Researcher: What surface does the binder cover? The target is an SMI1/KNR4 family protein from Amycolatopsis, and the starting design is an 82-residue minibinder.

Target: MEPEELRVWLERSSRLSAEFTRGFGARFGYPPGENRVFVADGDDSGDLEELAKLGAPAELLDFFVHVREVSLPDLGNGVFVHSARHVLTGLLGALPTRLAGVVEERITVFGSDGGGSLFALSAGGGQVYRLRGGAFLDGAYEAGHQRTTVVAKDLREFLDGILRELERHVDA

Starting binder: MSEEKKKKFLMDVFGKDEEEAEELVKGKNSGTAKQKIHAKPMRGRIIFILKELDEEIAKKVEKKLDEKNGKLTFKELIEVLK

Structure prediction before any mutation:
């Protein structure tokens, strides 16, 4: 995404998240969690440098120039885009770094839902996978027909999907 | 807390399907079990659902979340549900 598109995305997602949160209790009957999009503050430049060295996708690095992280626990089953530090920790061994099985390739886990399913960018095609169940061994997530699905053709489509979900709840 | 209640909790709060919830309850999903939950942002949902299932367990989980500053794994959470 271009820097201007990311700034617009950040501004809109932040506003919609706040509005979604304000209306939450009336719609759902219990208090909301913290639904926020966090602005990048420059403190993570060293983490971005390390991510680049490890081969993290350029579109994700561009995103982290503007956005520190996304925390939307009440949107659907929860949607989280991890901070650069969190992504780095994942690449260093805390999360899968490749798929094995029906699909074999390198991935970068950049997000999760509230239930522990992971969102990962394909190193090859740039698509976003959703990885169900957390089973992985030696950095490899065992890809399967039901465990691994493509949920967006790229990071832009994934991020636009977050905006659409927020708009649906705010406009309803 | 019964296994059925633990499964319901995981399904209602975290969106697990029944198979994933059962695997976690029975300790068969070690990868997900090691993942940190998003407990700080999800605190309200966690406690609200638990109070409907077992008020005493809800108190224990609330205390544990406070002690750990929201840094629990699924394994640790499930152990508190016992």
């Amino acid at each position: 995404m271009e820097p201007e598109e990311l700034r617009v995305w950040l501004e809109r997602s932040s506003r919609l998240s706040a509005e979604f949160t304000r209306g939450f209790g009336a719609r759902f009957g219990y208090p909301p969690g913290e639904n926020r999009v966090f602005v990048a503050d420059g403190d993570d430049s060293g983490d971005l440098e390390e991510l680049a060295k490890l081969g993290a996708p350029a579109e994700l690095l561009d995103f982290f120039v503007h956005v520190r992280e996304v925390s939307l626990p009440d949107l659907g089953n929860g949607v989280f885009v991890h901070s650069a530090r969190h992504v780095l920790t994942g690449l260093l061994g805390a999360l899968p770094t490749r798929l094995a099985g029906v699909v074999e390739e390198r991935i970068t886990v950049f997000g999760s839902d509230g239930g522990g399913s992971l969102f990962a960018l394909s190193a090859g095609g740039g698509q976003v996978y959703r990885l169900r169940g957390g089973a992985f061994l030696d950095g490899a997530y065992e890809a399967g027909h039901q465990r691994t699905t493509v949920v967006a053709k790229d990071l832009r489509e994934f991020l636009d999907g977050i905006l659409r979900e927020l708009e649906r709840h705010v406009d309803a | 807390m019964s296994e059925e209640k633990k499964k319901k909790f995981l399904m209602d709060v975290f969106g697990k399907d029944e198979e994933e919830a059962e695997e976690l309850v029975k300790g068969k999903n070690s990868g997900t079990a090691k993942q940190k939950i998003h407990a700080k942002p999800m605190r309200g949902r966690i406690i609200f659902i638990l109070k409907e299932l077992d008020e005493e367990i809800a108190k224990k989980v609330e205390k544990k979340l406070d002690e750990k500053n929201g840094k629990l794994t699924f394994k640790e959470l499930i152990e508190v549900l016992k």

Modeller: It covers glycine-rich loops, notably G114 to G116, along with the target's Y30, P73, F80 and R132. Much of that surface is exposed backbone. Every structure and binding effect here is computed, not measured.

Researcher: What does R45K do in the binder's fourth helix?

Modeller: It is expected to bind about as well as the start. R45 hydrogen-bonds to the backbone of target P73 and G76. Lysine keeps the G76 bond and trades the other for contact with Y30, perhaps an even exchange. Arginine stays.

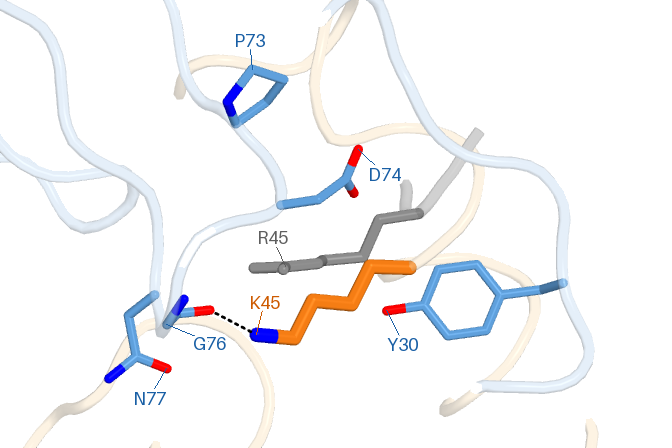
R45K beside target Y30, P73 and G76, with the old side chain gray, the new one orange and target residues blue. Here and below, any dashes link polar atoms that lie close in one sampled model; the description keeps to bonds found in a majority of the models.

Researcher: And M42Y, in the loop before that helix?

Modeller: Predicted binding is similar, so methionine stays. Tyrosine keeps its contacts with target P73, F80 and G114 and adds hydrogen bonds to the backbone of P73, N77 and G78. Losses elsewhere, including binder F14's backbone bond to G115, may cancel that gain.

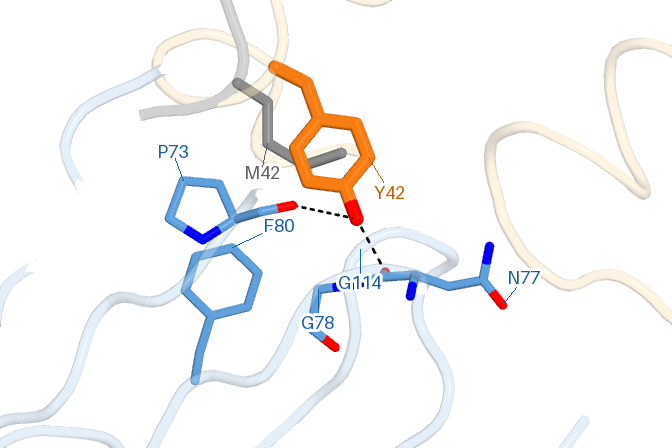
M42Y among target P73, N77, G78, F80 and G114.

Researcher: What about F48L, in the fourth helix?

Modeller: This design should be neither stronger nor weaker in predicted binding, and is set aside. Phenylalanine rests against target Y30, while leucine reaches both Y30 and P31, suggesting that an aromatic ring is optional.

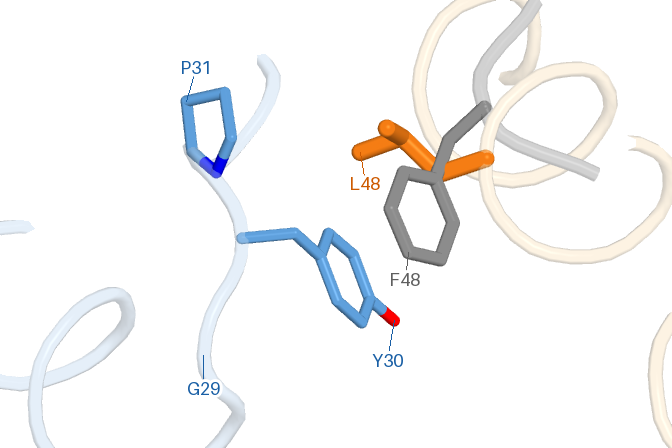
F48L near target G29, Y30 and P31.

Researcher: How does the loop change H38N fare?

Modeller: It is expected to be a much stronger binder and becomes the current lead. Histidine lies against target F80 and hydrogen-bonds to S112. Asparagine keeps F80, gives up that bond and meets G114, with a backbone-to-backbone hydrogen bond. The smaller residue may let the loops sit closer, though contacts also change elsewhere, with binder D12's backbone now bonding to target N77.

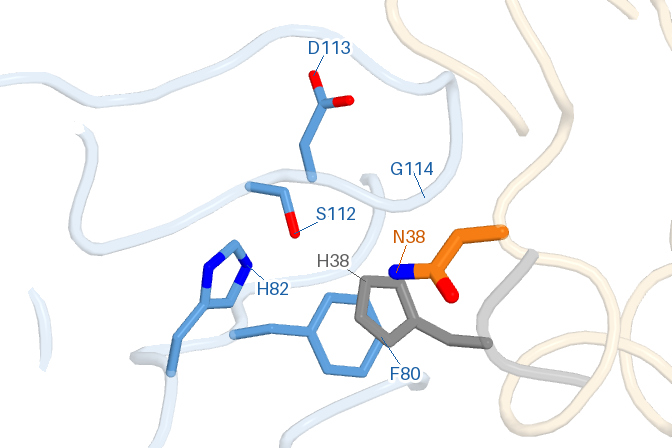
H38N beside target F80, S112 and G114.

Researcher: What if that position then becomes leucine, N38L?

Modeller: Expected binding is level with the current lead, which keeps asparagine. Leucine still contacts target F80 and G114 without the backbone bond, so fit may matter more than that bond.

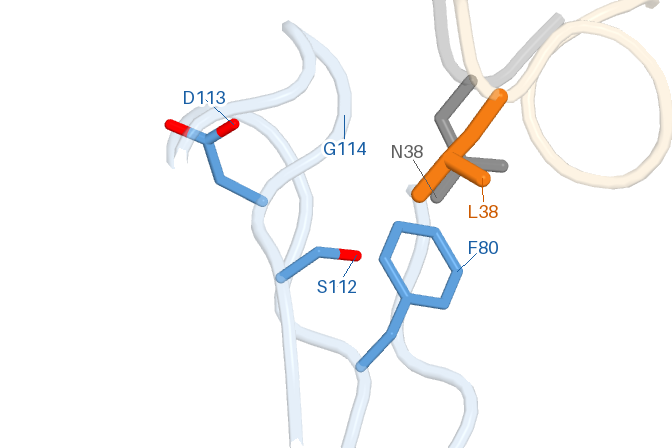
N38L beside target F80, S112 and G114.

Researcher: And R45K with N38 in place?

Modeller: Again, no real difference in binding is predicted, and R45 remains. Both side chains here touch target Y30 and bond to G76's backbone. Lysine lacks the P73 bond, which appears dispensable.

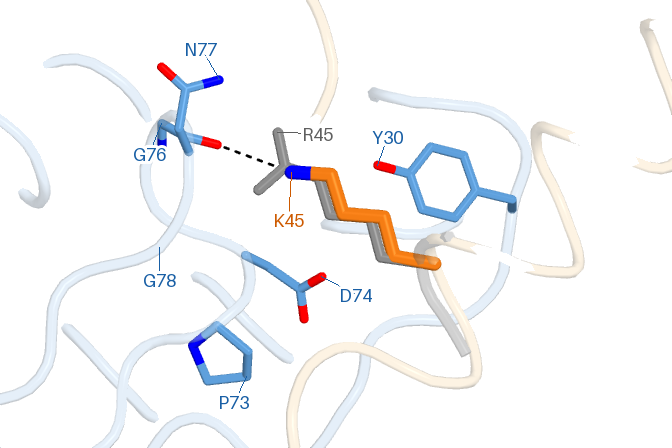
R45K near target Y30, P73, G76 and G78.

Researcher: What does F74M do in the sixth helix?

Modeller: A stronger binder is expected, making H38N/F74M the current lead. Either residue sits against target G115, but now binder I37 also reaches G115, and N38 hydrogen-bonds to target S112 and the D113 backbone. Flexible methionine may let that binder loop settle, outweighing lost polar contacts with target R147 and G115.

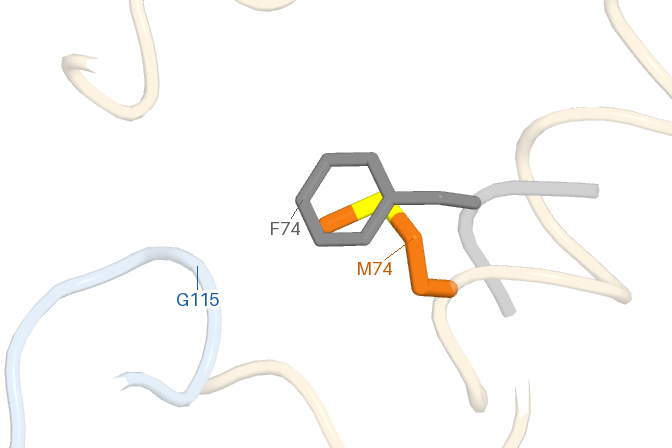
F74M next to target G115.

Researcher: How about R45I?

Modeller: That is expected to be a far weaker binder. Arginine reached target Y30, P73 and G76, whereas this design cannot be placed reliably on the target. Short, branched isoleucine has no side-chain donor for backbone oxygens, a plausible cause.

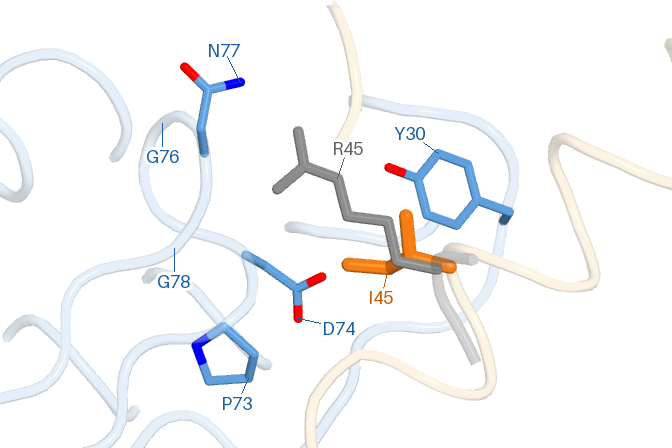
R45I laid onto the earlier design's pose, near target Y30, P73 and G76.

Researcher: And the charge reversal K36E?

Modeller: Predicted strength hardly moves, and lysine stays. Either loop residue only grazes target G116, so its charge probably matters little.

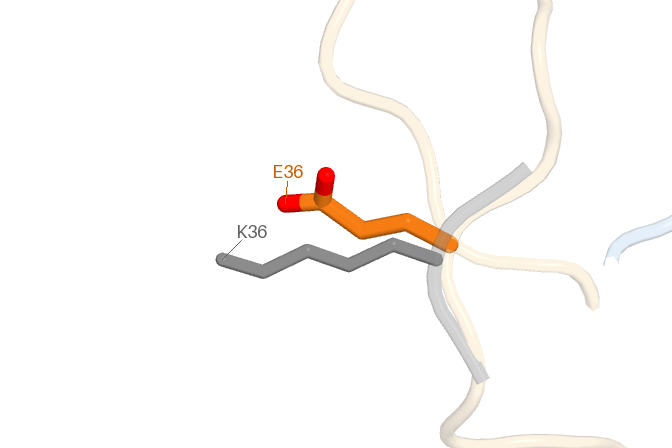
K36E, with no target residue close enough to draw.

Researcher: What happens with M42T?

Modeller: Much weaker binding is expected. Methionine spans target P73, F80 and G114, while threonine reaches only P73. Since tyrosine was tolerated earlier, the position seems to need a side chain large enough to cover this patch.

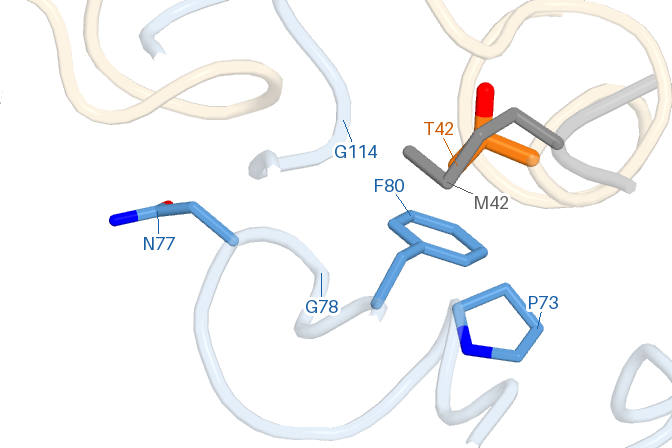
M42T among target P73, F80 and G114.

Researcher: What about G31I, in the third helix?

Modeller: It is expected to bind far more weakly. Glycine just brushes target G134 and A135. Isoleucine contacts P96, L118, F136 and Y141 and makes a backbone bond with G134, but the binder shifts and its N38 loses the S112 bond. The added bulk may disturb the wider fit.

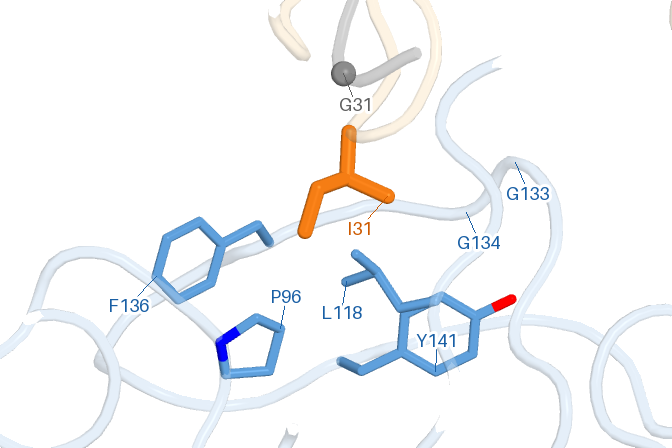
G31I with the old binder laid onto the new pose, near target P96, L118, F136 and Y141.

Researcher: And G15S, in the loop after the first helix?

Modeller: The prediction is a much weaker binder. Glycine sits at the fringe of target N77 and R130. Serine presses against N77, whose hydrogen bond moves from the backbone of binder V13 to F14. The turn may need glycine's conformational freedom.

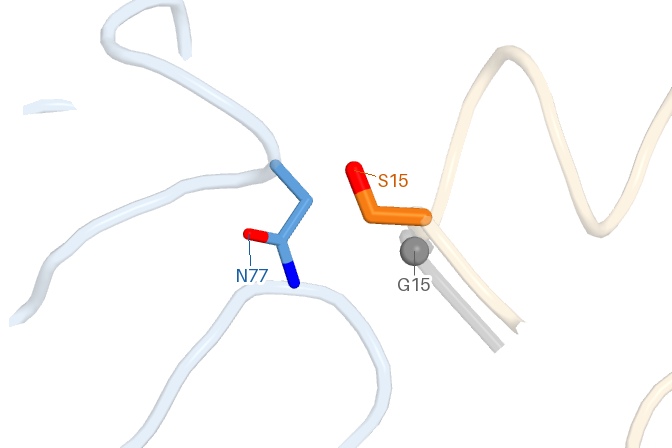
G15S beside target N77.

Researcher: What does G15Y do there?

Modeller: It too is expected to be far weaker than the current lead. Tyrosine adds contact with target G76 and N77, but the same bond moves, and binder R45 loses its P73 bond. Small and large replacements both suffering points to the loss of glycine itself.

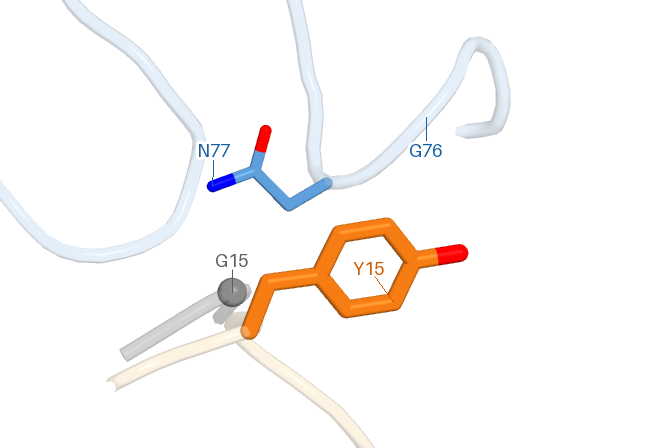
G15Y beside target G76 and N77.

Researcher: How does R45F compare?

Modeller: Binding is expected to weaken greatly, and no dependable bound arrangement emerges. A ring might suit target Y30, but it cannot replace arginine's hydrogen bonds to P73 and G76. Lysine, which was tolerated, kept the G76 bond.

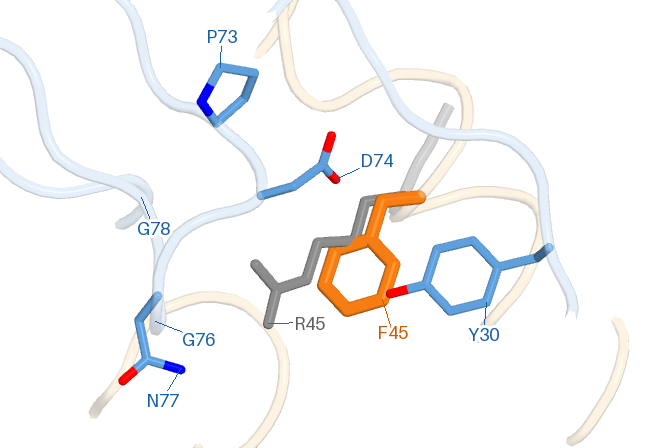
R45F laid onto the earlier design's pose, near target Y30, P73 and G76.

Researcher: What about the loop change I37L?

Modeller: This is expected to be a stronger binder, and the change joins the current lead. Both isomers lie against target G115. Binder K16 regains a bond to that residue's backbone, while M74 loses contact with it. Leucine's more distant branch point may fit better, but the contacts do not clearly explain the gain.

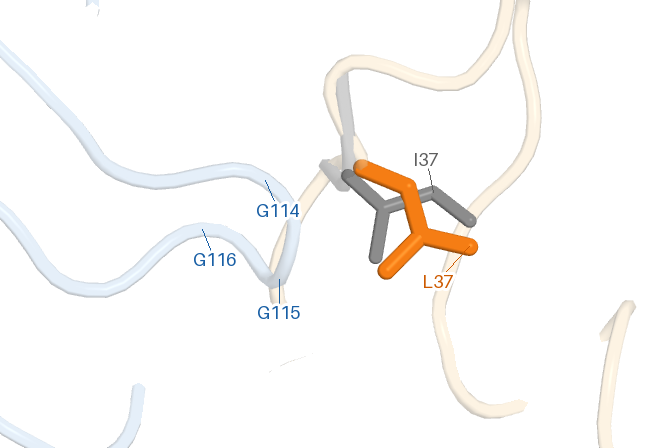
I37L beside target G114, G115 and G116.

Researcher: And L37D?

Modeller: A far weaker binder is predicted, with no trustworthy placement on the target. Where leucine covered target G115, aspartate would probably bury a charge without a partner.

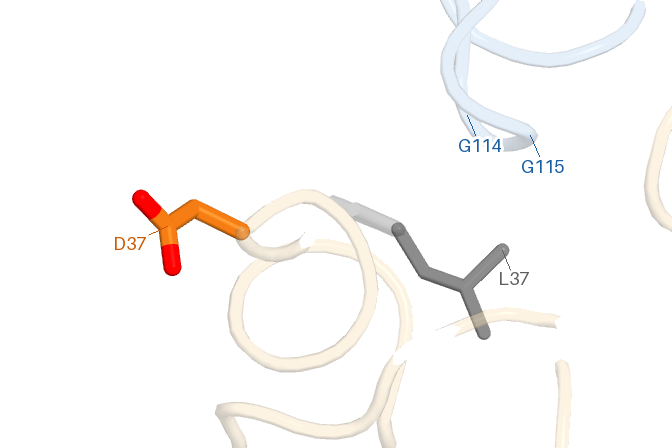
L37D laid onto the earlier design's pose, near target G114 and G115.

Researcher: Which design is best overall?

Modeller: I37L/H38N/F74M, which has a confidently modelled interface and is expected to be a much stronger binder than the start.

Its sequence: MSEEKKKKFLMDVFGKDEEEAEELVKGKNSGTAKQKLNAKPMRGRIIFILKELDEEIAKKVEKKLDEKNGKLTMKELIEVLK

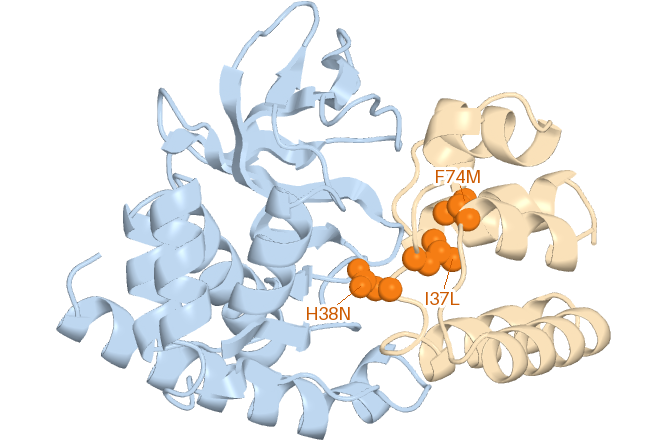
The final complex, target pale blue and binder pale orange, with the side chains changed by I37L/H38N/F74M as orange spheres.

Researcher: So what does this target want from a binder?

Modeller: The predictions favor a close fit to its glycine-rich loops. On the binder, that means asparagine or leucine rather than histidine at 38, leucine at 37 and methionine at 74. Position 42 needs a large side chain across target P73, F80 and G114, and 45 a long, positive hydrogen-bond donor reaching G76. Binder D17 and E20 form salt bridges with target R132, though neither was varied, while 36 and 48 show some latitude. The predictions argue against isoleucine or phenylalanine at 45, a short residue at 42, aspartate at 37, bulk at 31 and replacing glycine at 15, even where a replacement adds contacts.